# Designing a minibinder for Hpr(Ser) kinase/phosphatase

The target is Hpr(Ser) kinase/phosphatase from Streptosporangium, possibly a single domain of it: MTTAETQRIVAVRSAGRVLAAVVGDKLIAAWPRIAPHVPGTSSEPLQEGSHAAIAGVVVPDDVGDARRLINAHLHVLHLTRGTVCVHAVAMCRPGGAAVLLLGGHGSGKTLTGLALAARGWNWLAGDVTLVDVASDGGPTVRGGTSAVLGRRASVRRWFPELGLPEEGAEVVDLCRSGPLPLAAPTRLPVAGAVLVDVDGDPLAAGGTMERVDRHTAATVWLHASGHLLDRVLDSGEQPLRLLETGPAQRQRIRYVHTLTGRVGLYAARGAPAEIAAHIEQSFTPWGRA

The starting design is a helical minibinder of 89 residues: GRRRRRRIARLLAAIIRNIAQRRYEDMEEFRARLLGIIRDERYSYIDRIVASALYDITNLAERGEFDPDDIEFFLRFIAYLLRREIRRR

The site spans the target's helical stretches around H215–H223 and G246–I253, a patch around D230, and the G103–H105 loop with nearby R151. Residues numbered above 100 belong to the target, and all others named here to the binder. Every structure and outcome is a computed prediction, with no assay behind it. Each variant is built on the best design so far, called the baseline.

## Variant 1

Is it true that R39L, E41A, R63H and F74I together weaken predicted binding?

Yes, greatly. Binder L39 still touches target D230 and V232 but cannot make arginine's hydrogen bond to the D230 backbone. A41 loses the salt bridge to R151, H63 loses the hydrogen bonds to Q249 and the E244 backbone, and I74 only grazes L222. Any of these losses could contribute.

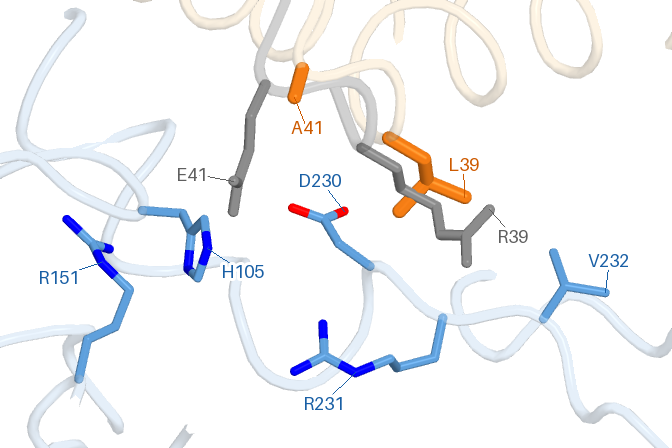
R39L and E41A, with old side chains gray, new ones orange, and target residues including H105, R151 and D230 blue. Dashes in these pictures mark polar contacts in a single prediction; the text goes by what most predictions agree on, which may be fewer bonds.

## Variant 2

Which is predicted to bind more strongly, the baseline or a variant with L35A, E41Y, N59Y and F73L?

The baseline, by far. Binder A35 no longer reaches target D230, and R39 stops resting against it too. Y41 keeps H105 but has no charge to pair with R151. Y59 trades a hydrogen bond to Q249 for contact with L242, while L73 lets go of R214 and H215.

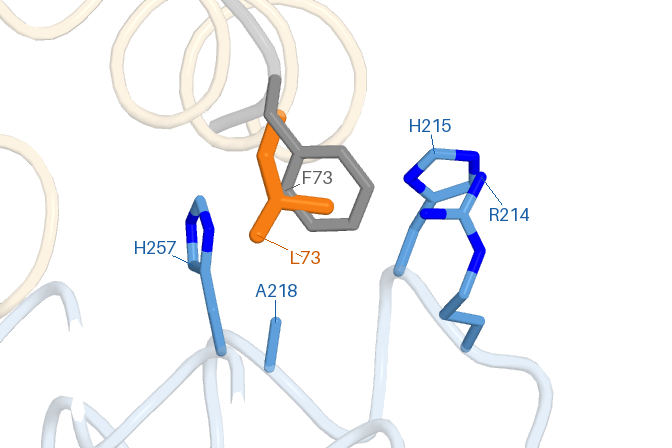
F73L beside target R214, H215, A218 and H257.

## Variant 3

Do E41D, R48H, L60Y and R63L help or harm predicted binding?

They harm it severely. Binder D41 keeps its charge but loses target H105 and R151, perhaps because aspartate is too short. L63 cannot make arginine's hydrogen bonds, Y60 loses I253, and position 48 remains marginal. The whole binder also shifts, which obscures individual effects.

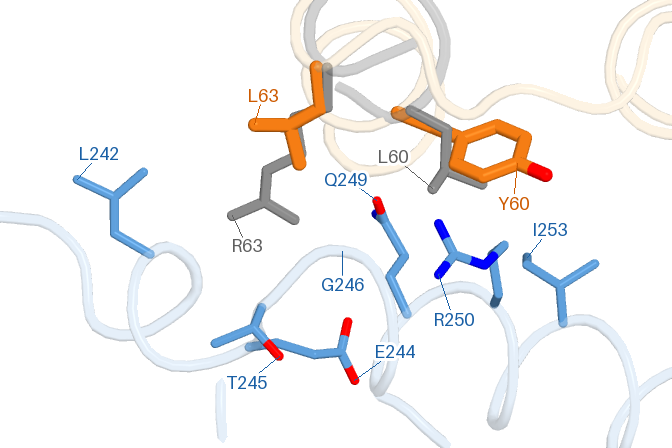
R63L and L60Y near target E244, Q249 and I253.

## Variant 4

With L35V and R48I, is the binder expected to fall short of the baseline?

Yes, far short. Position 48 hardly meets the target before or after, whereas binder V35 gives up target D230. R39 also loses D230, and Y45 loses H223, although S52 gains a hydrogen bond to R241. Leucine's extra reach may help seat this region, but R48I could share the blame.

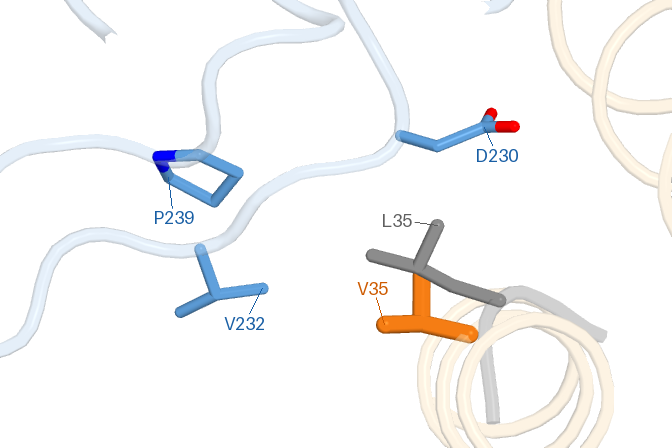
L35V with target D230, V232 and P239.

## Variant 5

How does a variant with G36S, I46F, N59Q and F73Y rank against the baseline?

It is predicted to bind more strongly, and all four replacements enter the baseline. Binder Q59, a methylene longer than asparagine, keeps the hydrogen bond to target Q249 and now also lies against it. F66 gains contact with I253. S36 and F46 make no lasting contact, and Y73 loses phenylalanine's contacts altogether. Q59 is a plausible contributor, but its effect is not isolated.

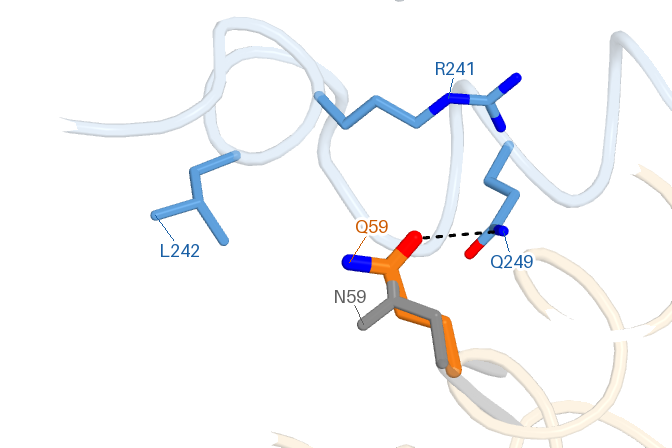
N59Q beside target R241, L242 and Q249.

## Variant 6

Are R39Y, I71A, F77L and L81G a help or a hindrance?

A large hindrance to modelled binding. Binder Y39 hydrogen-bonds to the backbone of target R231, and L77 keeps H215, but R63, E65 and F66 lose packing along T245–I253. The contacts at the edited positions explain little. A71 and G81 remove hydrophobic bulk, and glycine favors helices poorly, so the binder's fourth helix may be less stable.

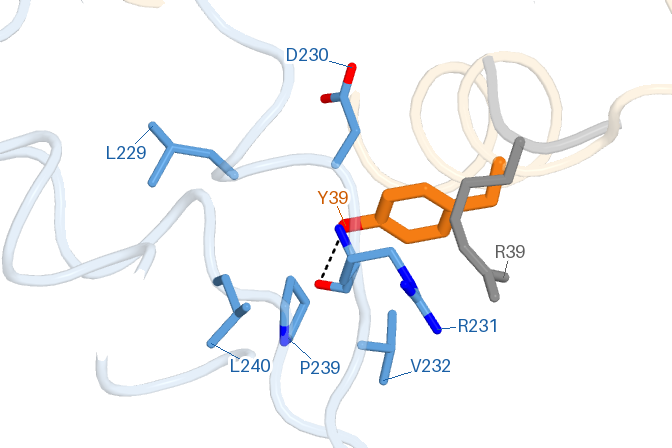
R39Y near target D230, R231 and V232.

## Variant 7

Is it true that Y24F and D56I leave predicted binding weaker?

No, it is about the same, and the baseline stays. Binder position 24 has no stable contact either way. I56 gives up salt bridges to target R241 and R252 while resting against L222 and Q249. It also removes a negative charge close to E244, and that relief may offset the loss.

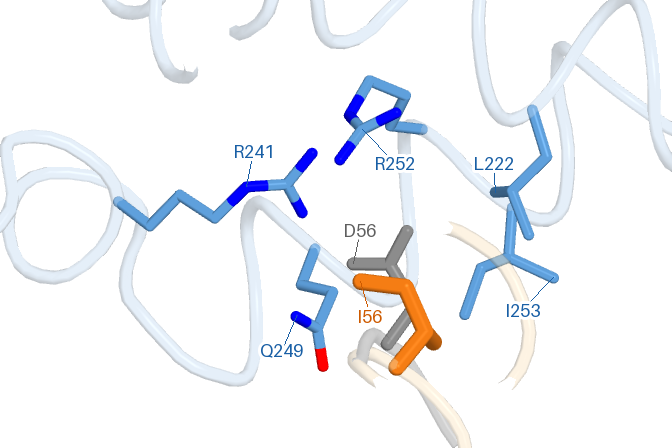
D56I among target L222, R241, Q249 and R252.

## Variant 8

Which should bind more strongly, the baseline or a variant with V50S, D56Q, E65L and I78L?

Neither; the predictions look equivalent, so nothing is carried forward. Binder Q56 replaces aspartate's salt bridges with a hydrogen bond to target R252, again suggesting that charge is optional here. L65 loses its salt bridge to R250, but D70 forms one, possibly compensating. S50 and L78 give up only glancing contact with T219.

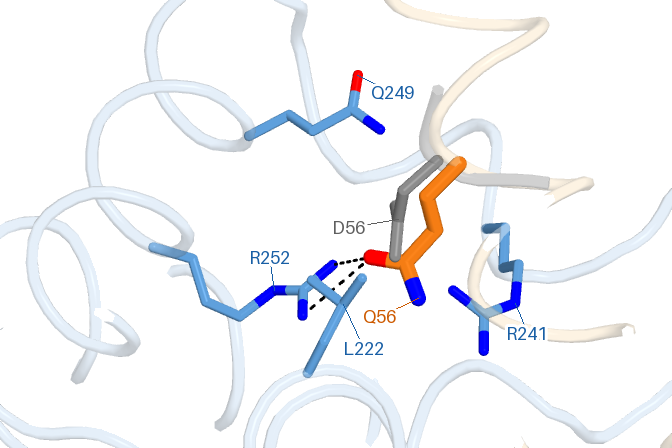
D56Q with target L222, R241, Q249 and R252.

## Variant 9

Do I49G and F66L help or harm computed binding?

Neither, really, and the baseline stands. Binder G49 loses most of its contact with target T219 and H223, and L66 only brushes R250. Meanwhile Y45, F46 and R48 settle against V220, T216 and H223 respectively, which may make up for the missing bulk.

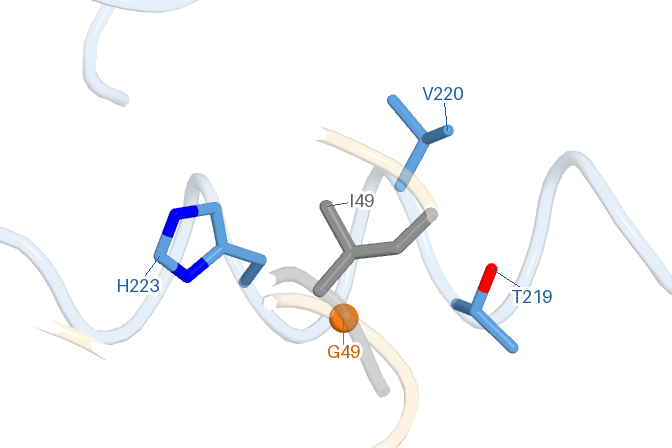
I49G facing target T219, V220 and H223.

## Variant 10

With R48Q and F77L, does the binder lose predicted affinity?

No, it is predicted to bind better, and both replacements join the baseline. Little changes locally: binder Q48 skims target H223, and L77 meets H215 as phenylalanine does. Elsewhere I49 gains V220, L81 gains H215, and E65 adds a backbone hydrogen bond with R250. The benefit may come from better overall seating, and neither replacement can be credited alone.

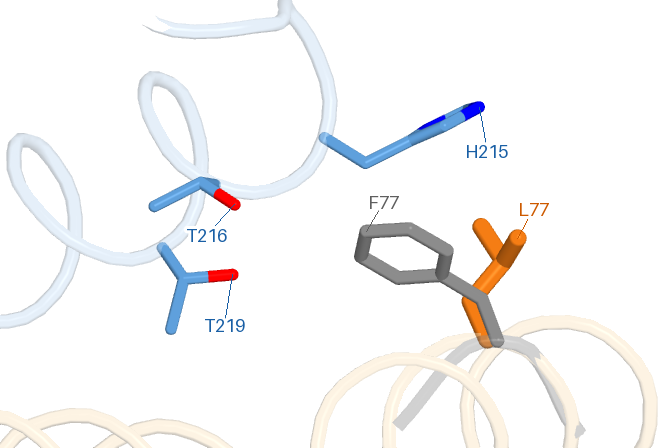
F77L beside target H215, T216 and T219.

## Variant 11

Where does a variant with E41K, L60E, R63K and L81F rank against the baseline?

Far below it in predicted binding. Binder K41 reverses the charge that pairs with target R151, and E60 loses hydrophobic contact with I253. K63 stays positive yet loses the hydrogen bonds to E244 and Q249, suggesting that they depend on arginine's reach and branched tip. Position 81 moves from H215 to T216.

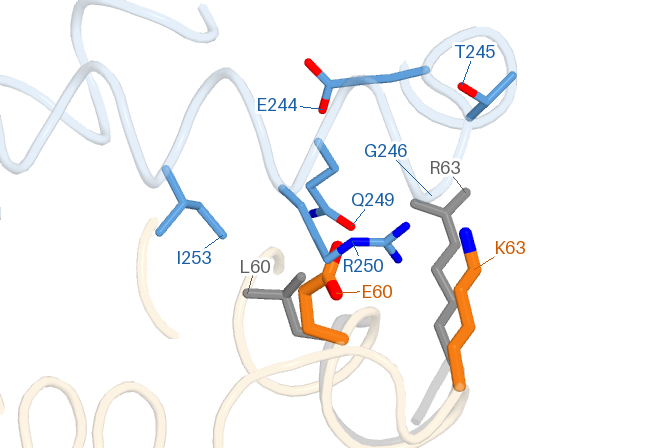
R63K and L60E near target E244, G246, Q249 and I253.

## Variant 12

Are R39K, Y55Q, Q59Y and R84Y expected to help or harm binding?

They harm it in the prediction. Binder K39 loses the hydrogen bond to the backbone of target D230 and brings its charge near the similarly charged R231. Y84 forfeits a salt bridge to D213 and a hydrogen bond to T216, and Y59 again loses the bond to Q249. A new hydrogen bond from Q55 to D230 and new salt bridges to R250 apparently cannot compensate.

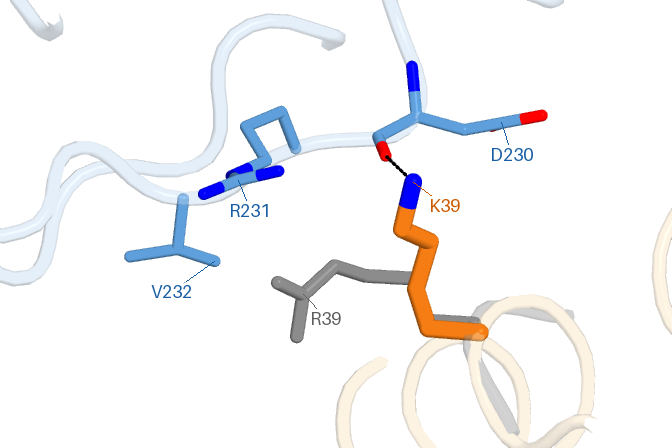
R39K with target D230, R231 and V232.

## Variant 13

Is it true that Y45H and L77I reduce modelled binding?

Yes, sharply. Binder Y45 spans target G103, G104, L195 and H223. The smaller histidine keeps the glycines and hydrogen-bonds to the G104 backbone, but loses L195 and H223. R39 also loses its bond to D230. Since I77 retains H215, Y45H is the likelier cause, though branched isoleucine could also disturb its helix.

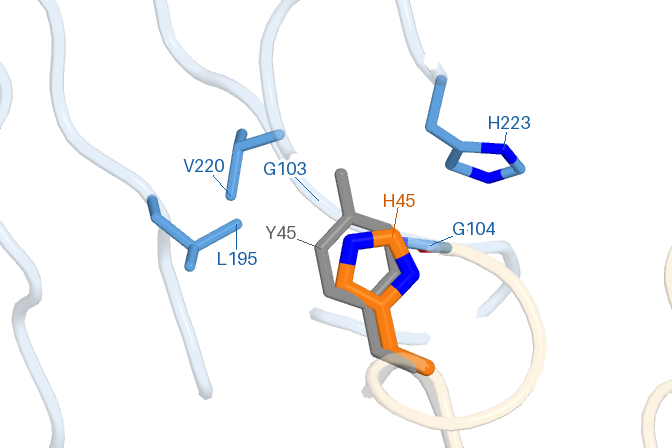
Y45H among target G103, G104, L195 and H223.

## Variant 14

Which has the stronger predicted binding, a variant with L35T and E85K or the baseline?

The baseline, by a wide margin. Binder position 85 has no lasting target contact in either form. T35 loses target D230, and R39 loses its hydrogen bond there. Alanine, valine and threonine at position 35 all accompany large setbacks, which suggests that leucine's length matters, although none is tested alone.

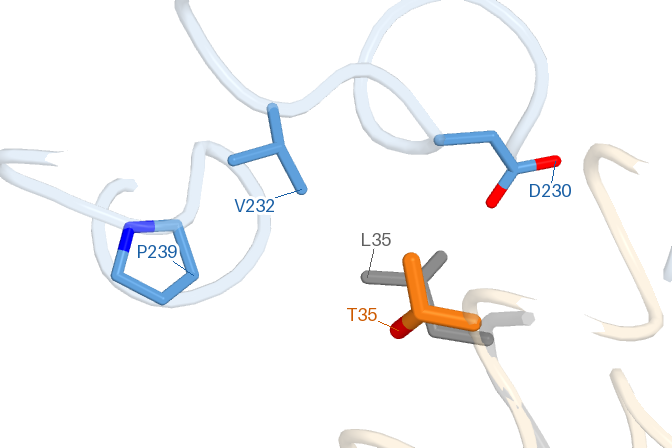
L35T near target D230, V232 and P239.

## The resulting design

The best design is variant 10, carrying G36S, I46F, R48Q, N59Q, F73Y and F77L: GRRRRRRIARLLAAIIRNIAQRRYEDMEEFRARLLSIIRDERYSYFDQIVASALYDITQLAERGEFDPDDIEYFLRLIAYLLRREIRRR

It is predicted to bind far better than the start, and its interface is modelled with confidence.

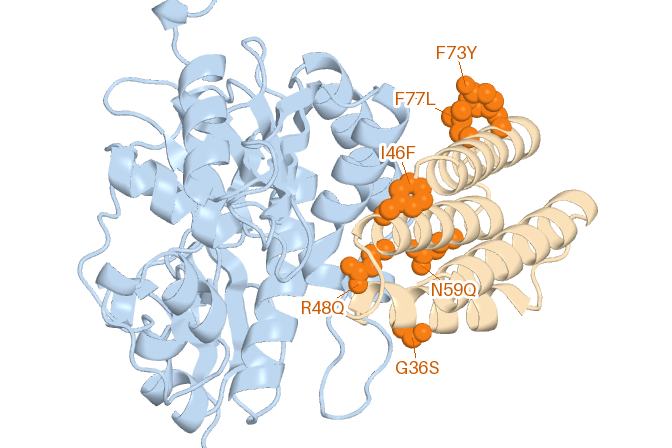
The final complex, with the target pale blue, the binder pale orange, and side chains that differ from the start as orange spheres.

## What the target wants

Because replacements always come in groups, these preferences are inferences. The predictions favor binder L35 and R39 against target D230, a glutamate at 41 long enough to reach R151, and a tyrosine at 45 bridging the glycine loop and H223. Around target Q249, they favor glutamine at 59, leucine at 60 reaching I253, and arginine at 63 bonding to the E244 backbone. Near H215, leucines suit positions 77 and 81, with R84 pairing with D213.

Positions 49, 56, 65 and 66 look more tolerant, so a salt bridge or close contact is not automatically essential. The predictions argue against shortening 35 or 45, shortening the acid at 41 or removing its charge, placing tyrosine at 59, and replacing the arginines at 39 and 63, even with lysine.